Reading a designed interface: a minibinder on a bacterial 2OG dioxygenase domain

The target is the prolyl 4-hydroxylase alpha subunit Fe(2+) 2OG dioxygenase domain-containing protein from Alphaproteobacteria bacterium MarineAlpha5_Bin7, and this is the chain we work with: MMKVQAPFFVPIITDDCEFFKDIKKDLIEIIMDIHNSDPFSVQGNFPNSKNLKYNLTESNSDFLKIDEEPVIKLRNWILKKLIEAYSKIQIKGKDIVITESWFHVTKKEGFHNLHTHPETPLGGIFYIEDGGSQEGNQWLNPIFGYSHRISDIWCKPFFESKFEPGKLILFPGWILHSARPHTGNKNRILIAFNSTVLFHDDQVVHLSRIKEKK
The binder is a minibinder of 73 residues, and it starts out as: LRLPPPDPDYQDFAAIALNRDADGEIREYGVPFRVPADEELDDVLDAIREWLRENDYRRPLIFNRAGNLLYRG

Folding the sequences together gives this model.
Amino acid sequence: MMKVQAPFFVPIITDDCEFFKDIKKDLIEIIMDIHNSDPFSVQGNFPNSKNLKYNLTESNSDFLKIDEEPVIKLRNWILKKLIEAYSKIQIKGKDIVITESWFHVTKKEGFHNLHTHPETPLGGIFYIEDGGSQEGNQWLNPIFGYSHRISDIWCKPFFESKFEPGKLILFPGWILHSARPHTGNKNRILIAFNSTVLFHDDQVVHLSRIKEKK
Amino acid sequence: LRLPPPDPDYQDFAAIALNRDADGEIREYGVPFRVPADEELDDVLDAIREWLRENDYRRPLIFNRAGNLLYRG
Repeated sequence: MMKVQAPFFVPIITDDCEFFKDIKKDLIEIIMDIHNSDPFSVQGNFPNSKNLKYNLTESNSDFLKIDEEPVIKLRNWILKKLIEAYSKIQIKGKDIVITESWFHVTKKEGFHNLHTHPETPLGGIFYIEDGGSQEGNQWLNPIFGYSHRISDIWCKPFFESKFEPGKLILFPGWILHSARPHTGNKNRILIAFNSTVLFHDDQVVHLSRIKEKK
Repeated sequence: LRLPPPDPDYQDFAAIALNRDADGEIREYGVPFRVPADEELDDVLDAIREWLRENDYRRPLIFNRAGNLLYRG
């Protein structure tokens, strides 16, 4: 009997936040207050992504650590989804953490080049406001061929999301992904984050003890 | 990853780094650090990096208590 096996896979994990409509307005207010007080943030890992030339800014603050009720509610929900996702992809550990988080405010024509999230088992994107366009993100097929003769049924060059406010997308940090130029007339808003699974040694390391060995 | 309660005599940091578990598998570990408050940041980061290297940790990310990334290995 003929068998087909798929020994490698790229997990793209999606979910929808059922209470998002209840927190959307408050989230946008918090984000835009931060953005307006720091409209040109110092970039994180990608030097060109903070440049107003690209009409996309990344926040300087760790957004999901903000101690405001709507952010706490979203953070706790995202953590529950990360726990479920890591279990489904069978990555073991003692603690699941969000290591970094930020938001994007994207004006018309703003875009983000292809990039990865290094050393990140699962990265994530949470959509807040589409800004008048539903074109989402693209994830590059890591085994994609360059010939247009390759059937799109068998080897699609991209997985493409629809920008749906309240949607969570989790993906391996090693996959190249991007955001197309925003075609809408209003600001587009999303939250991005990195996560991992930790094994803990519960012992605090005191560096004063390290000095004593001199 | 849980840091000790704030104490004005100290400054606290968290590292996330790779090491091997008891079975030899590569895992990511959280390691909390406590340092005297009067140590200069560059000296603190050097000491944390040295301790991590001496204990077979690789590719560290080092954060302050506020969660700001201070070093990427």

The site on the target is mostly strand. One stretch runs from T196 to L207, with a loop through F199, H200 and D202 in the middle, and beside it lies a second strand patch with D95, V97, T99 and E100. Around the rim sit E119, S61, D62 and K65, and further along, I210, K211, E212 and K213. So the surface mixes oily residues with acidic ones, and has a basic end near K213. Every structure and every outcome in this talk is computed; nothing here has been measured at the bench. At the outset the model cannot place the starting design reliably on the target, so we have no trustworthy contacts to read.

Trial 1 makes R27G and F63V. Both positions are in strands of the binder, and neither old residue has a contact we can trust. The predicted effect is negative, by a plain margin, and the starting design remains the running best. The variant has no reliable placement either, so the contacts do not explain the drop. In general, both mutations remove side-chain bulk.

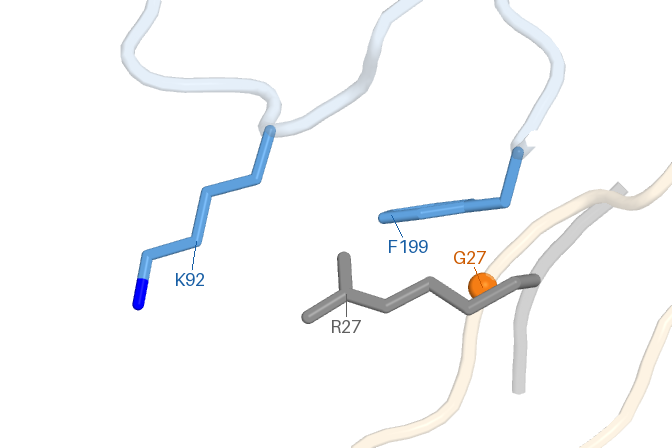
Close-up of R27G, with the old side chain in gray, the new one in orange and the target's K92 and F199 in blue. In every panel, a dashed line is a polar contact in that particular model; only those that persist from model to model count as bonds in the text.

Trial 2 goes back to the starting design and makes Y29L, P32F and R59H. Positions 29 and 32 share a strand and 59 is in a loop; again there are no dependable contacts beforehand. The calculation disfavors the trio, plainly, and it is dropped. With no reliable pose before or after, we cannot say which mutation matters or why.

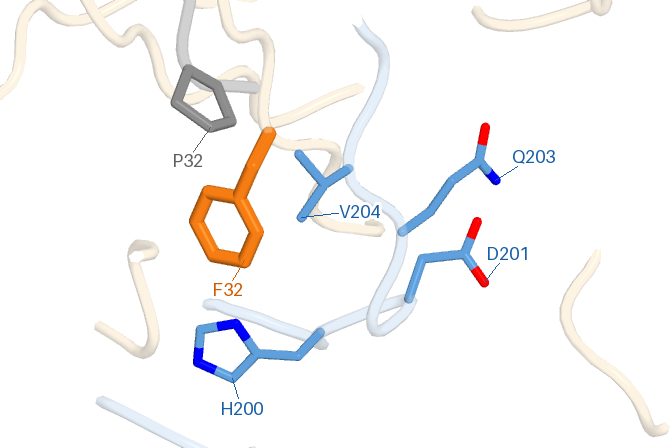
Close-up of P32F, with the target's H200, D201, Q203 and V204.

Trial 3 is a single mutation, E28H, in the same binder strand. The old glutamate has no trustworthy contact. This variant is far more likely to bind, by the model, and becomes the running best. Now a confident interface appears: H28 rests against the target's E119 and T196, hydrogen-bonds to T196, and its backbone pairs with that of F199. A likely reason is charge: a glutamate here would face the acidic E119, while histidine avoids that repulsion and can still hydrogen-bond.

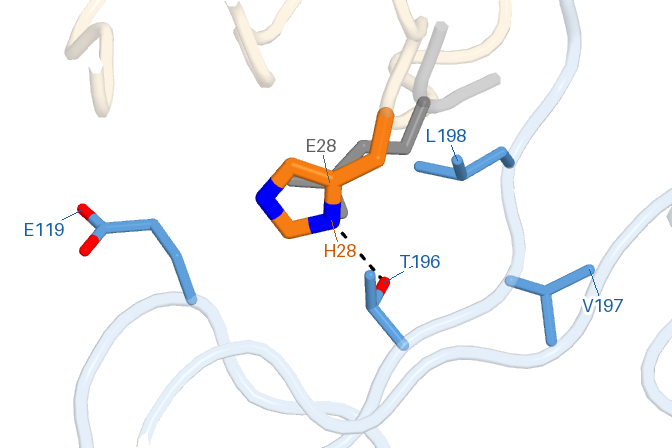
Close-up of E28H, with the target's E119, T196, V197 and L198.

Trial 4 makes R59L and R72A. In the running best, R59 forms a salt bridge with the target's E119, and R72 forms one with the target's E100. The pair is predicted to destabilize the complex severely, so both arginines stay. The confident placement disappears. Losing two positive charges that face two acidic residues probably accounts for much of this, though the trial cannot divide the blame.

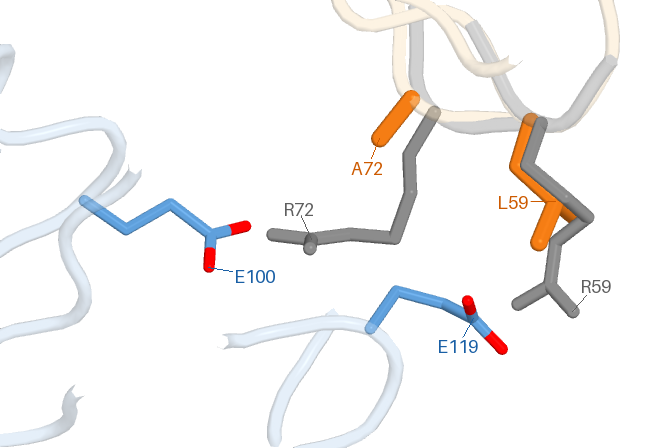
Close-up of R59L and R72A, with the target's E100 and E119.

Trial 5 makes Y29P, D38E and L61A. Y29 lies against the target's F199 and H200, L61 covers T99, and D38, in a loop, has no steady contact with the target. The model strongly disfavors the combination, and the running best stands. No reliable interface remains. Proline fits poorly into a strand, and alanine offers less oily surface than leucine, so either change may contribute.

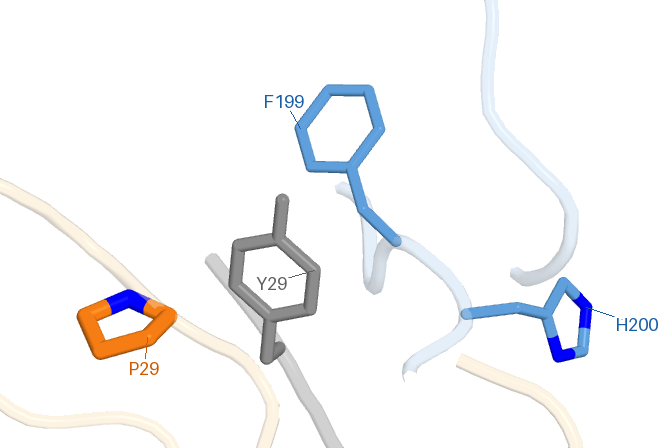
Close-up of Y29P, with the target's F199 and H200.

Trial 6 makes I16R, F33L and E39G. I16 nestles against the target's L198, F33 sits over V205 and L207, and E39 leans on I210. The predicted effect is negative again, and large; none of the three is kept. The model loses its grip on the pose. Placing a charged arginine where isoleucine met a leucine is a plausible cause, but the other two mutations also alter contact residues.

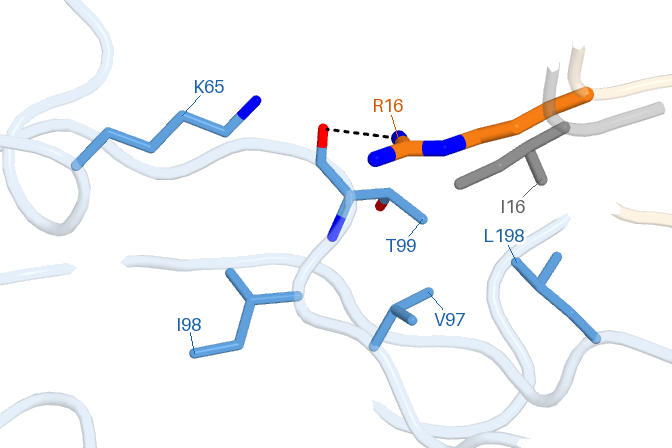
Close-up of I16R, with the target's K65, V97, I98, T99 and L198.

Trial 7 tests V35A alone. V35 is a strand residue in contact with the target's L207. The calculation sees practically no difference, and the running best keeps its valine. A35 still touches L207, and the binder's I48 now reaches that leucine too. Perhaps this extra oily contact makes up for the smaller side chain.

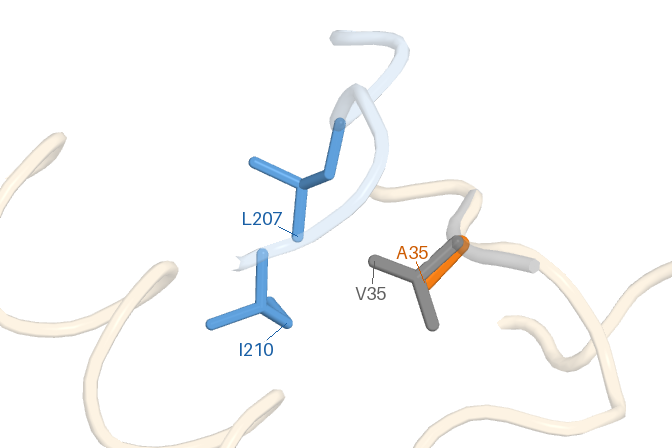
Close-up of V35A, with the target's L207 and I210.

Trial 8 makes Y29H, P32A and E39F. Y29 touches the target's F199 and H200; P32 sits on V204 and its backbone pairs with V205; E39 rests on I210. Together they are predicted to stabilize the complex, a plain gain, and all three are carried forward. H29 keeps H200 but gives up F199, and F39 makes only glancing contact with L207 and S208. A32 holds V204 and V205 and adds a backbone hydrogen bond with Q203. Proline lacks the backbone N-H that strand pairing uses, so P32A may well help, but nothing here isolates it.

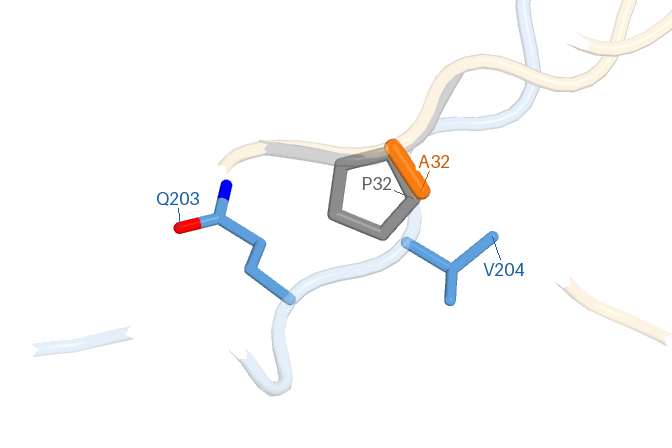
Close-up of P32A, with the target's Q203 and V204.

Trial 9 makes R34V and N68R. R34 pairs through its backbone with the target's V205 and L207 and lies against H206; N68, in a loop, only grazes D62. The model favors the new pair plainly, and both mutations join the running best. Oddly, the contacts at 34 and 68 themselves are unchanged. The gains are elsewhere: D21 meets H200, V35 reaches I210, and D46 forms a salt bridge with K213. Uncharged valine may simply suit this strand better than arginine, but the contacts do not prove it.

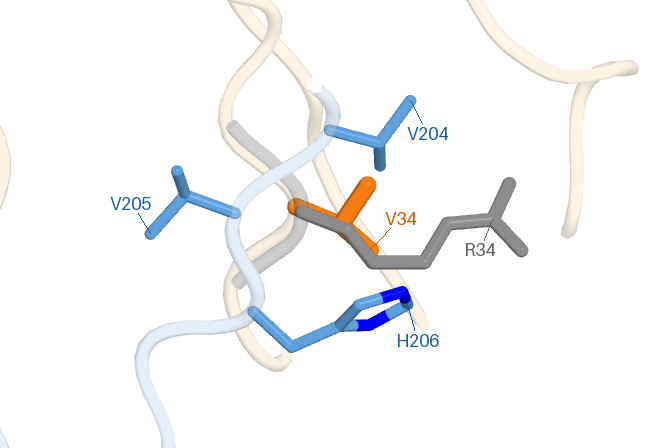
Close-up of R34V, with the target's V204, V205 and H206.

Trial 10 makes R27Q, G30A and V34R, the last restoring the earlier arginine. R27 lies on the target's F199, G30 pairs through its backbone with Q203, and V34 has the contacts just described. This version is less likely to bind, by the model, by a plain margin, and it is set aside. Q27 and R34 keep their predecessors' contacts, but the backbone pairing at 30 shifts from Q203 to F199. D21 and H29 both lose H200, although P4 gains V204. The added methyl at G30 might disturb the strand, and the return of arginine at 34 fits the previous trial, but the effects are mixed together.

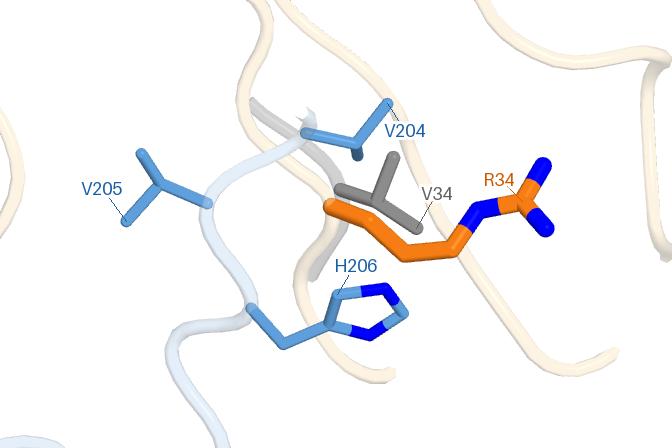
Close-up of V34R, with the target's V204, V205 and H206.

Trial 11 makes L18M, G67I and R72K. L18 covers part of the target's E119, the backbone of G67 hydrogen-bonds to K65, and R72 has both a hydrogen bond to S61 and a salt bridge with E100. The predicted effect is plainly negative, and the running best is unchanged. M18 still touches E119 and K72 keeps the salt bridge, but the bond to S61 is gone, and I67 lies against K65 without the backbone hydrogen bond. Lost polar contacts are the likeliest explanation.

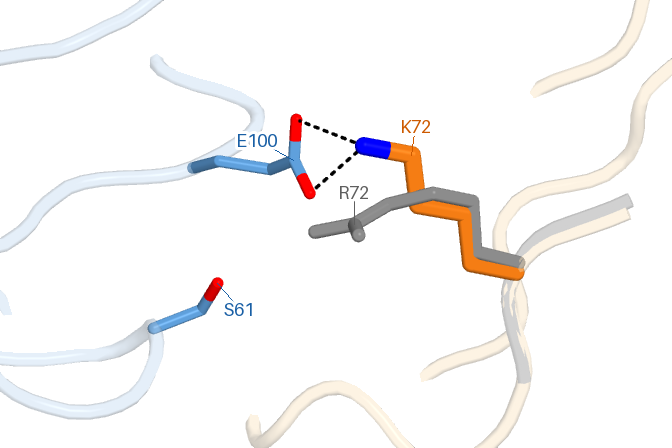
Close-up of R72K, with the target's S61 and E100.

Trial 12 makes R59Y and L61M. R59 contacts the target's E119 and forms a salt bridge with it; L61 touches T99 and E100. The calculation disfavors the change, again plainly, and both old residues remain. Y59 still reaches E119 but has no charge to offer it, while M61 keeps T99 and loses E100. The missing salt bridge is a reasonable suspect.

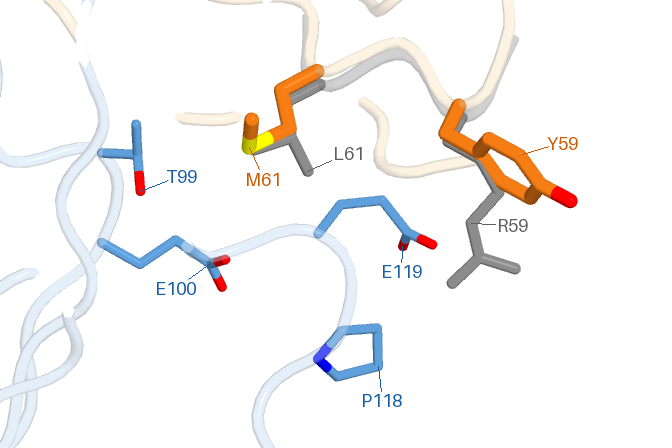
Close-up of L61M and R59Y, with the target's T99, E100, P118 and E119.

Trial 13 makes H28F and R72W. H28 touches E119 and T196 on the target and hydrogen-bonds to T196; R72 bonds to S61 and pairs with the charge of E100. The model predicts a heavy loss of stability, and neither mutation is kept. The interface can no longer be placed with confidence. Phenylalanine cannot make histidine's side-chain hydrogen bond, and tryptophan has no positive charge for E100; either loss could matter.

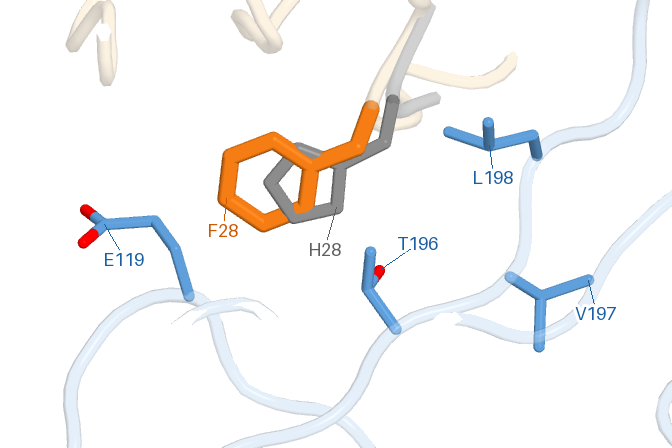
Close-up of H28F, the variant laid onto the earlier design's pose, with the target's E119, T196, V197 and L198.

Trial 14 makes R27W and V34G. R27 sits on the target's F199; V34 pairs by backbone with V205 and L207 and covers H206. This combination is far less likely to bind, by the model, and the running best holds. W27 keeps F199 and adds I91, and G34 keeps its backbone pairing but loses H206. D21 trades H200 for F199, and D46 loses its salt bridge with K213. Glycine has no side chain to cover H206 and makes a strand more flexible, which probably hurts.

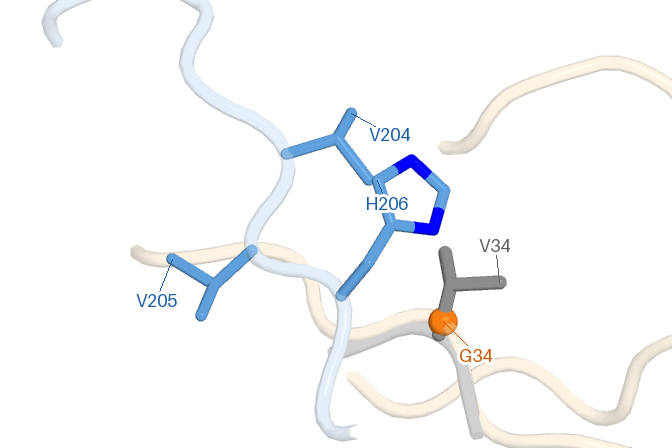
Close-up of V34G, with the target's V204, V205 and H206.

Trial 15 makes V35W and D43Y. V35 touches the target's L207 and I210; D43, in the binder's helix, contacts E212, and its side chain hydrogen-bonds to the backbone of K213. The predicted effect is strongly negative, and both mutations are rejected. No dependable pose survives. Tryptophan may be too large for the space valine fills, but the loss of D43 is tangled up with it.

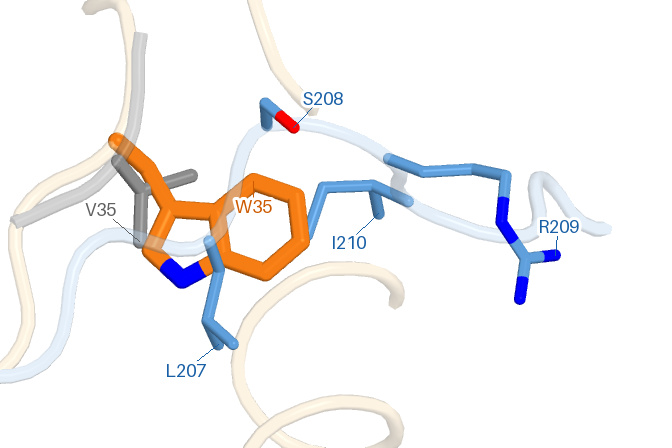
Close-up of V35W, the variant laid onto the earlier design's pose, with the target's L207, S208, R209 and I210.

The overall best is therefore the design from trial 9, carrying E28H, Y29H, P32A, R34V, E39F and N68R, and it is predicted to be far better than the start: LRLPPPDPDYQDFAAIALNRDADGEIRHHGVAFVVPADFELDDVLDAIREWLRENDYRRPLIFNRAGRLLYRG

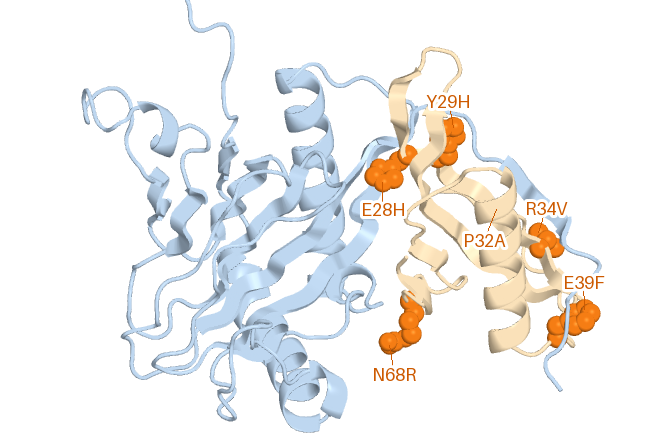
The whole final complex, target in pale blue and binder in pale orange, with the side chains that differ from the start as orange spheres.

So what does this target want, as far as the predictions go? First, a binder strand, residues 28 to 35, that pairs with the target around F199 to L207. The clearest lesson is at 28, where histidine replaced glutamate on its own: the predictions favor an uncharged or weakly basic polar residue beside E119 and T196. At 34 they favor valine over arginine or glycine, and at 35 a small oily residue, since alanine did as well as valine while tryptophan fared badly in company. Alanine at 32 came with a gain, and G30 is best left alone.

Second, positive charge opposite the acidic rim. Arginine at 59 faces E119 and arginine at 72 faces E100, and every replacement tried from a confident pose was part of a losing combination. Third, oily cover from I16, F33 and L61, and acidic residues at 43 and 46 near K213.

What to avoid, on these predictions: glutamate at 28, proline at 29, arginine at 16, and loss of the charges at 59 and 72. Except for glutamate at 28, these cautions come from mutations made together, so they are good bets to test one at a time.